Scientist: The target is a META domain-containing protein from Corallincola: MKENKMQRHGKKRAWCVLAFITLWPLIGCAPSDQLTPRYSLVGEWIVTSMEGTDLVTNTPITFRFAPDETIAGTGGCNQFSGAYFVENDALRFGQFMVTAMNCKKAQNAQEKHFFANMGLVNQFELAGDTLLLISGDSDIVITAKAMN

The starting antibody Fv, numbered sequentially along its heavy (H:) and light (L:) chains, is: VH: EVQLQESGPSLVKPSQTLSLTCSVTGDSITRFIWSWIRKFPGNKLEYMGYIETNGDTDYHPSLKSRISITRDTSKNQYYLQLNSVTTEDTATYYCARLVPYYWGQGTSVTVSS VL: DIVLTQSPATLSVTPGDSVSLSCRASQSIQAALHWYQQKSHESPRLLIKYGTIKASGIPSRFSGSGSGTDFTLSINSVETEDFGMYFCQQTKSDPFTFGGGTKLEIK

A model of the two together, with the target as the first chain:
Amino acid sequence: MKENKMQRHGKKRAWCVLAFITLWPLIGCAPSDQLTPRYSLVGEWIVTSMEGTDLVTNTPITFRFAPDETIAGTGGCNQFSGAYFVENDALRFGQFMVTAMNCKKAQNAQEKHFFANMGLVNQFELAGDTLLLISGDSDIVITAKAMN
Amino acid sequence: EVQLQESGPSLVKPSQTLSLTCSVTGDSITRFIWSWIRKFPGNKLEYMGYIETNGDTDYHPSLKSRISITRDTSKNQYYLQLNSVTTEDTATYYCARLVPYYWGQGTSVTVSS
Amino acid sequence: DIVLTQSPATLSVTPGDSVSLSCRASQSIQAALHWYQQKSHESPRLLIKYGTIKASGIPSRFSGSGSGTDFTLSINSVETEDFGMYFCQQTKSDPFTFGGGTKLEIK
């Protein structure tokens, strides 16, 4: 008879918690992320300038920030992909996976500068359709425009 | 460190063209987006327009018929030209970087006969 | 054009008071709102970017909150150097626009 009292005590606590937890699934799906700078980052971008070199004509550098926190695009010769991490306006990239194509000298040089600059990125700024990728020294290393 | 300095006349007669220069030091003007902003008597700010890294411009719709923003990359300067001014164009004019974290000192312009 | 309405137009306080300044957008601008301080005879100074992010070198007594259409700049324990004009600016859509300003003055 004594074991039945302990079983009733444990069951009472578990049932109350279970019943009230299921009433709030909608609140956990609030779209608050749509009102942050990170949400405006999601989309496709084309580079219009970068530190250390001029852009080569007919060799666009493009990338896409996906909602699943992946980035993919081209440095003008190779395709690349990786992770990105955002907190407020802080931005950093994980290690990129890059295809192993060899292009002309100018395209290879542009792509080397692009990946070097992406490795320096610490922060971003957005205004209208303009994205600024910024180094830890507060230098703008890449400027991009939203692709529509 | 980026610094901006406005220069030009402090007095312009009605119907004339207002011409201002922004001198930029600390980086190349081809690497950023640069804007003109004015502050009217009574503390109202107006974003007039900007010039992009590729030289393309975007102007406030109310000014589009009489504004021109240009640059000279060899001098690291960019310019405001506002045609057919009236007394309503009396303001302090600022040059600034897009998302204006860097502002010039401002230059006061009076439009009067 | 996106209209930004700042209120109150004037806020009279004693040093040490805590205050809140309001900026309301005519449509959602998400987080694309910035706050500036302008003292007499000075250029504007960026305080808060993207609604909530304090700019480099800005004292801890300044903070920003809000998103979408309703934004607030808070100053905890106002200091004598804080008196002046405060402007909000949106950069969500061209043309970029400013609010009408709030004057923070000594009571």

Colleague: All structures and binding effects here are computed, not measured.

Scientist: What does H:T53N + L:Y50K + L:I53Q + L:T91F do?

Colleague: This mutant is predicted to bind more weakly than the starting design. Originally, L:Tyr50 lies against target Pro37 and Leu126 and hydrogen-bonds to the latter's backbone. L:Ile53 meets target Asn88 and Asp89, L:Thr91 engages target Ala127 and Gly128, and H:Thr53 grazes target Ser49. The mutant has no reliable modelled position. Losing the tyrosine ring may matter, but no swap can be singled out.

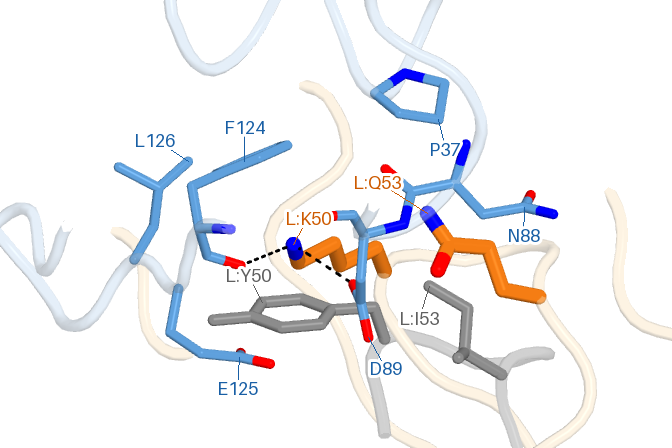
L:Y50K + L:I53Q near target Pro37, Asn88, Asp89 and Leu126, with old side chains gray, new ones orange and target residues blue. Throughout, dashed lines are the polar contacts of just the one model drawn; some don't hold up in repeat predictions, and the text doesn't count them.

Scientist: What about H:Y101G?

Colleague: Predicted binding is weaker. H:Tyr101, in CDR-H3, rests against target Glu125. The mutant's contacts are uncertain, but glycine has no side chain to offer that surface and may also loosen the loop.

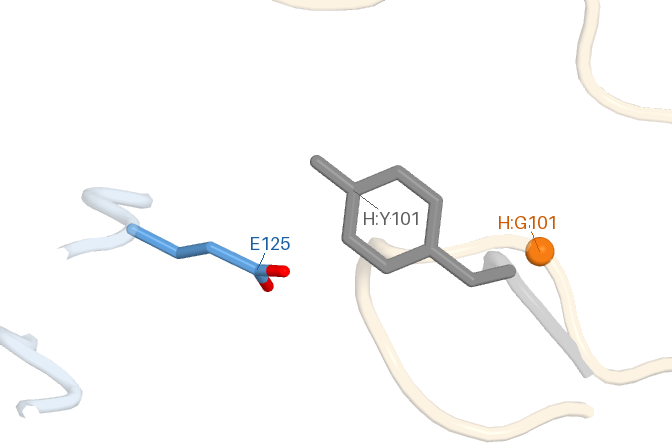
H:Y101G beside target Glu125, with the mutant overlaid on the earlier design's pose.

Scientist: And L:I53V?

Colleague: It is predicted to impair binding. L:Ile53, in CDR-L2, touches the target loop carrying Asn88 and Asp89. Valine is one carbon shorter and may not reach as well, though there is no dependable pose to confirm that.

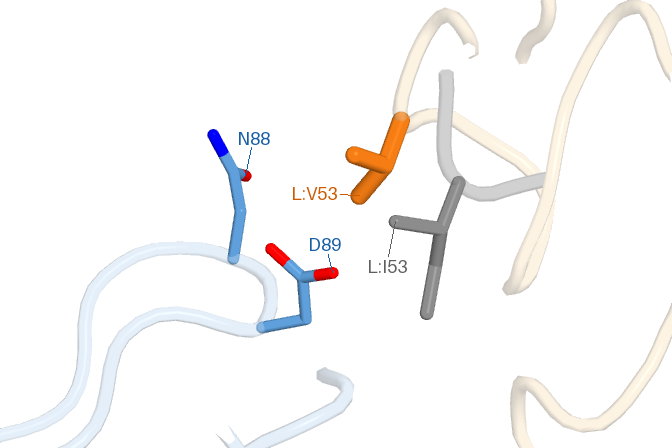
L:I53V beside target Asn88 and Asp89.

Scientist: How does H:R31M + L:S28Q fare?

Colleague: The pair is predicted to bind more weakly. H:Arg31, in CDR-H1, forms a salt bridge with target Glu51, whereas L:Ser28 has no lasting target contact. The new arrangement is unresolved. Neutral methionine cannot form that bridge, which is a plausible cause, but the swaps are not separated.

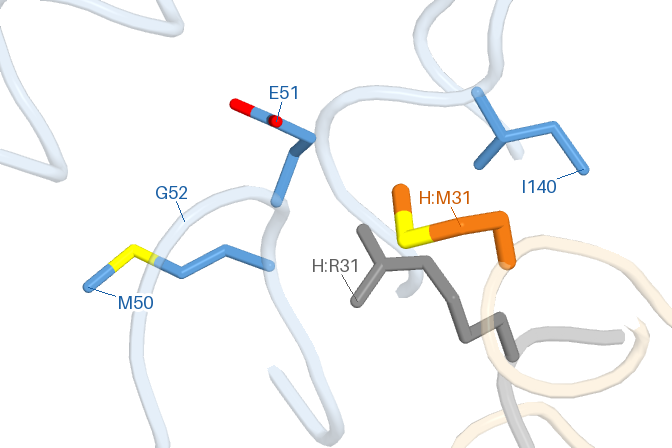
H:R31M near target Glu51 and Ile140.

Scientist: What happens with H:L98V + L:K49G + L:Y50W + L:I53V?

Colleague: Predicted binding is far weaker. In the starting design, H:Leu98 touches target Ala127, and framework residue L:Lys49 pairs with target Asp89, beside the contacts of L:Tyr50 and L:Ile53. The swaps shorten two hydrophobic side chains, remove a charge and enlarge a ring. Together they probably spoil the fit, although the mutant cannot be placed with confidence.

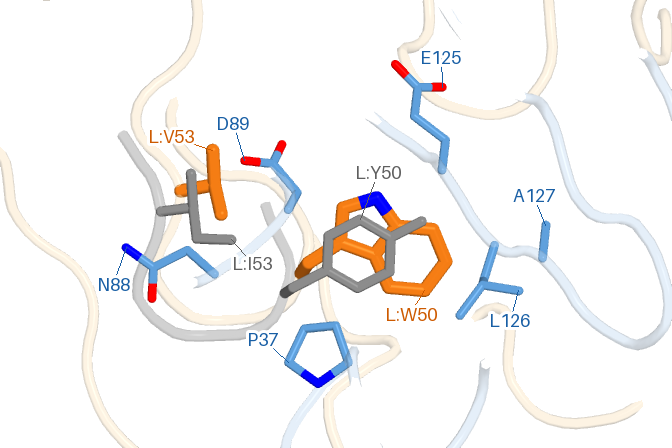
L:Y50W + L:I53V overlaid on the earlier design's pose, near target Pro37, Asn88, Asp89 and Leu126.

Scientist: And L:A31Y?

Colleague: That swap is predicted to impair binding, so the starting design remains the best design so far. L:Ala31, in CDR-L1, sits against target Thr36 and Pro37. Tyrosine may be too bulky there, but without a trustworthy pose, crowding is only an inference.

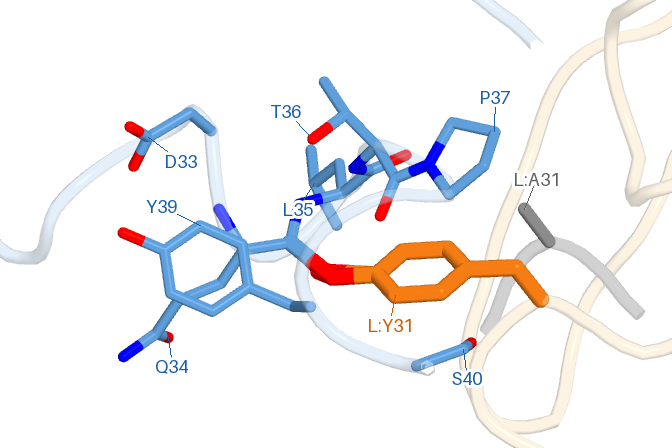
L:A31Y near target Leu35, Thr36 and Pro37.

Scientist: What does H:F32Q + L:Q30D do?

Colleague: This mutant is predicted to bind far more tightly and becomes the best design so far. H:Phe32 leans on target Ile140, whereas H:Gln32 hydrogen-bonds to the backbone of target Ser138. Target Ile140 gains a backbone hydrogen bond with H:Arg31 and contacts with H:Ile33 and H:Thr53.

Meanwhile, L:Gln30 touches target Leu35 and Tyr39 and hydrogen-bonds to target Ser40, but L:Asp30 only brushes that stretch. This suggests that the gain comes from CDR-H1 settling around target Ile140, though neither swap is tested alone.

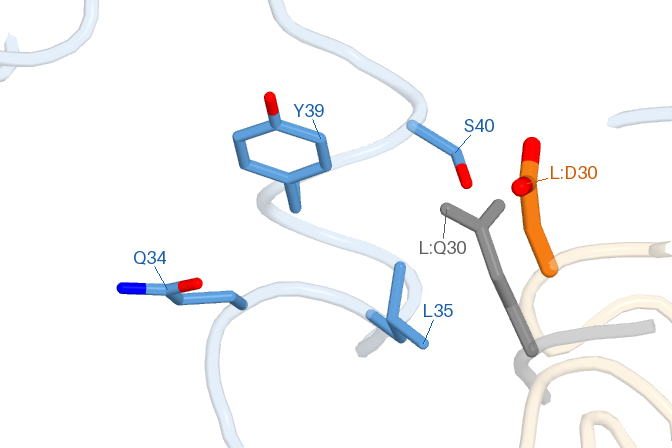
L:Q30D near target Leu35, Tyr39 and Ser40.

Scientist: From there, what about H:Q32I + H:I33M + H:P100H + L:K49H?

Colleague: Predicted binding is much weaker. Beforehand, H:Gln32 bonds to target Ser138, H:Ile33 meets target Leu132 and Ile140, and H:Pro100 skims target Asp137 and Ser138. L:Lys49 bridges to target Asp89 and Glu125. The new contacts cannot be assigned. Isoleucine's side chain cannot hydrogen-bond and histidine is mostly neutral, so lost polar interactions may contribute.

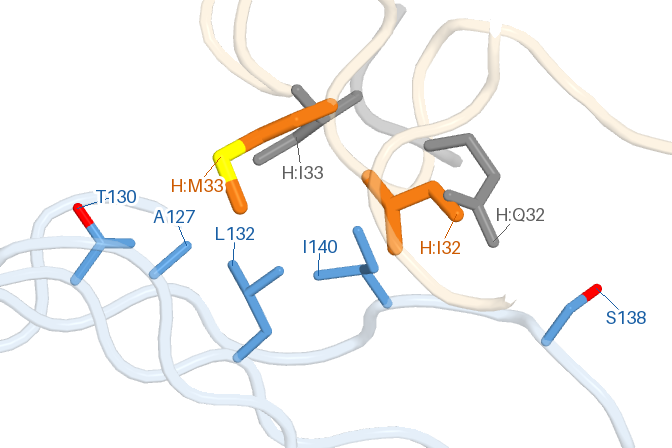
H:Q32I + H:I33M overlaid on the earlier design's pose, near target Leu132, Ser138 and Ile140.

Scientist: How about L:Y50L?

Colleague: The mutant is predicted to bind more weakly. L:Tyr50 now lies against target Pro37 and Glu125, hydrogen-bonding to that glutamate and to the backbone of target Leu126. Leucine keeps only the proline contact, and L:Ala31 loses touch with target Thr36. The site seems to need tyrosine's reach and hydroxyl as well as hydrophobic bulk.

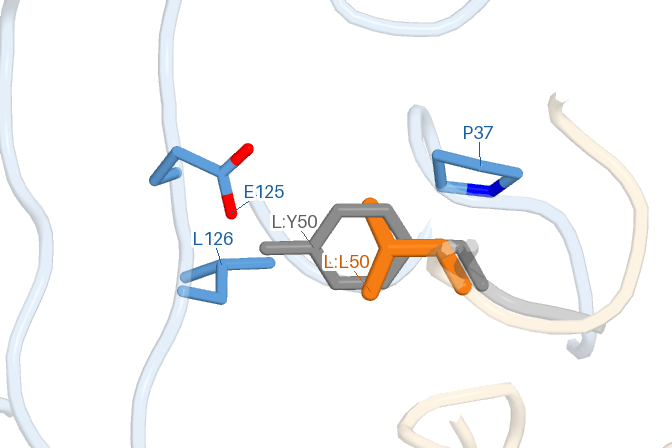
L:Y50L beside target Pro37, Glu125 and Leu126.

Scientist: And H:Q32K?

Colleague: Predicted binding is about the same, so glutamine stays. H:Lys32 keeps the hydrogen bond to the backbone of target Ser138 and adds a salt bridge with target Asp139. CDR-H3 gains contacts with target Leu132 and Ser138, while L:Ala31 loses target Thr36. That loss, or the cost of stripping water from the charges, may offset the gains.

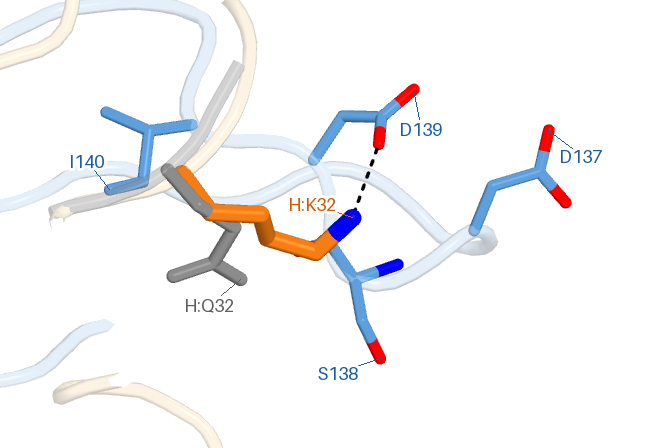
H:Q32K beside target Ser138 and Asp139.

Scientist: What does H:R31K do?

Colleague: It is predicted to improve binding and is carried forward. Like arginine, H:Lys31 forms a salt bridge with target Asp139 and a backbone hydrogen bond with target Ile140. Elsewhere, H:Tyr101 gains a hydrogen bond to target Glu125. That may help, but the contacts at the swapped position do not explain the result.

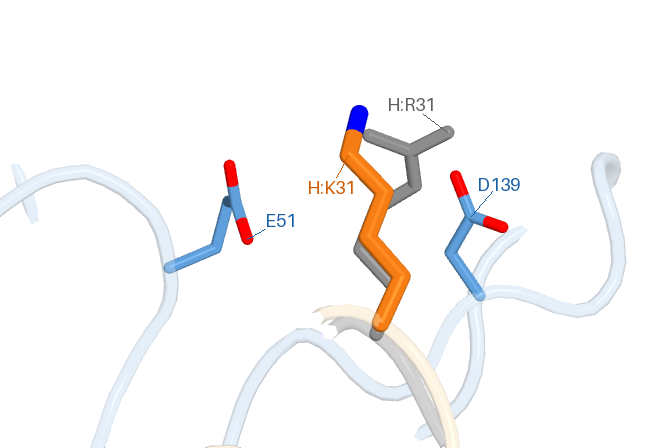
H:R31K near target Glu51 and Asp139.

Scientist: And L:F96Y?

Colleague: Predicted binding is weaker. Either ring at this CDR-L3 position touches target Ala127. L:Thr91 gains contact with that alanine, but H:Val99 loses target Glu125 and L:Tyr50 loses target Pro37. The added hydroxyl finds no hydrogen-bond partner on the target and may nudge the interface out of position.

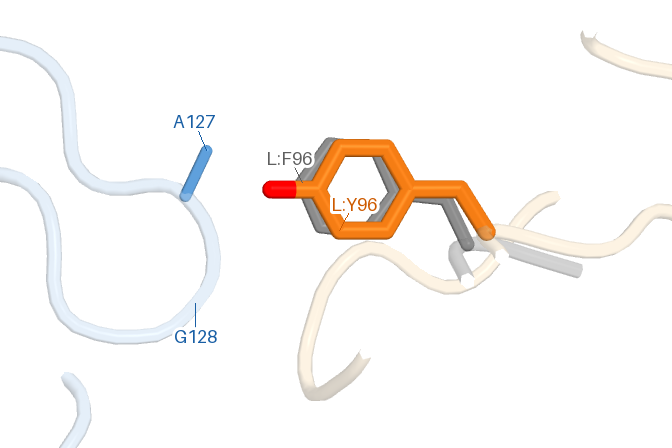
L:F96Y beside target Ala127 and Gly128.

Scientist: What happens with H:I33F?

Colleague: This mutant is predicted to bind more tightly, making it the best design so far. H:Ile33 reaches target Leu132 and Ile140, and phenylalanine keeps both while extending to target Thr130 and Thr143. The broad ring probably covers this uncharged patch more fully. L:Asp30 also gains contact with target Tyr39, and L:Phe96 with target Gly128.

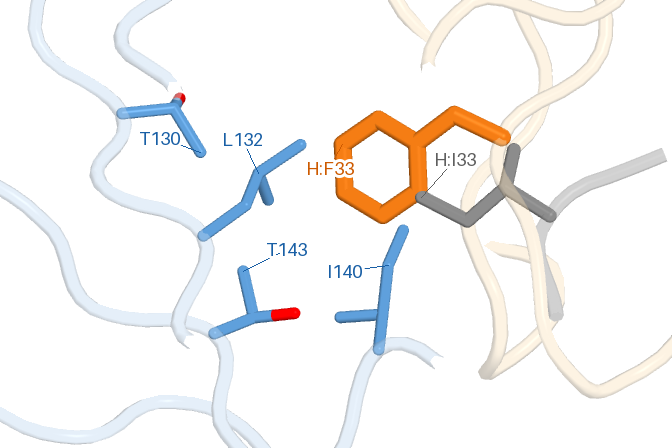
H:I33F among target Thr130, Leu132, Ile140 and Thr143.

Scientist: How does H:P100G + L:A31S + L:A32R + L:A55E fare?

Colleague: Predicted binding is stronger, and all four swaps are kept. L:Ser31 retains alanine's contact with target Thr36 and adds hydrogen bonding to the backbone of target Leu35. L:Ala32 has no steady partner, but the longer L:Arg32 reaches target Leu126 and bonds to the backbone of target Gly128.

H:Gly100 and L:Glu55, like their predecessors, make no lasting contact, though H:Leu98 gains target Ala127 and H:Val99 gains target Ile140. The new hydrogen bonds are a plausible cause, as is a more flexible CDR-H3, so the credit stays with the set.

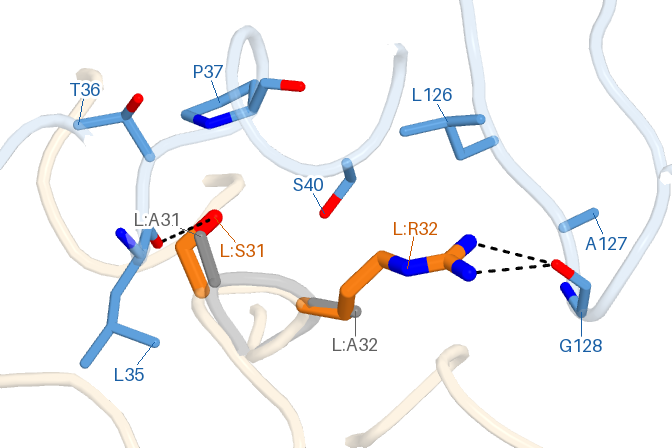
L:A31S + L:A32R near target Leu35, Thr36, Leu126 and Gly128.

Scientist: And L:D30H?

Colleague: Predicted binding is essentially unchanged, so aspartate stays. L:Asp30 only grazes target Leu35 and Ser40, and histidine just skims that serine. Such light contact may explain why very different side chains are tolerated.

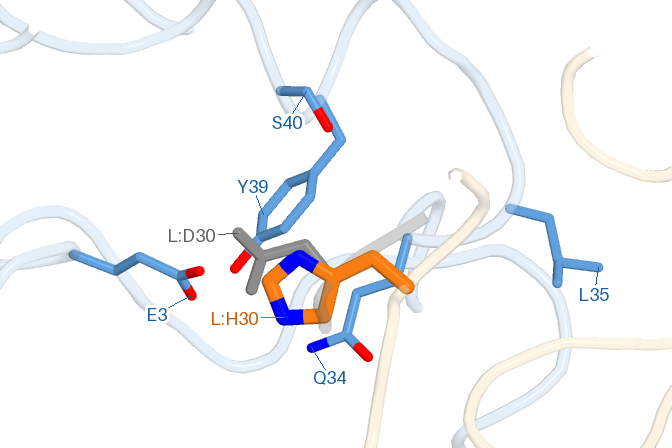
L:D30H near target Leu35, Tyr39 and Ser40.

Scientist: Which design is best overall?

Colleague: The one carrying H:R31K + H:F32Q + H:I33F + H:P100G + L:Q30D + L:A31S + L:A32R + L:A55E. It has a confidently modelled interface and is predicted to bind far more tightly than the start: VH: EVQLQESGPSLVKPSQTLSLTCSVTGDSITKQFWSWIRKFPGNKLEYMGYIETNGDTDYHPSLKSRISITRDTSKNQYYLQLNSVTTEDTATYYCARLVGYYWGQGTSVTVSS VL: DIVLTQSPATLSVTPGDSVSLSCRASQSIDSRLHWYQQKSHESPRLLIKYGTIKESGIPSRFSGSGSGTDFTLSINSVETEDFGMYFCQQTKSDPFTFGGGTKLEIK

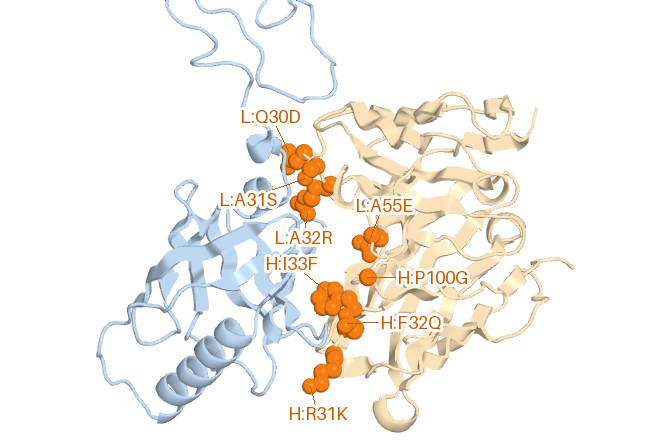
The whole final complex, with the target pale blue, the binder pale orange and side chains that differ from the start as orange spheres.

Scientist: So what does this target want from a binder?

Colleague: The predictions favor hydrogen bonds to its exposed backbone, supported by aromatic packing and positive charges near its acidic residues. In CDR-H1, that means H:Lys31, which pairs with target Glu51 in the final model, a donor such as glutamine or lysine at H:32 for target Ser138, and the ring of H:Phe33 over target Leu132 and Ile140.

They also favor H:Tyr101 and L:Tyr50 at target Glu125, L:Ile53 against target Asn88, and L:Phe96 over target Ala127 and Gly128. L:Lys49 near target Asp89, small polar L:Ser31 and long L:Arg32 look useful too, though their evidence comes from combined swaps.

The predictions disfavor removing either tyrosine ring, shortening L:Ile53, and placing tyrosine at L:31 or L:96. Losing the positive charge at H:31 or L:49 also looks risky, whereas L:30 accepts either aspartate or histidine.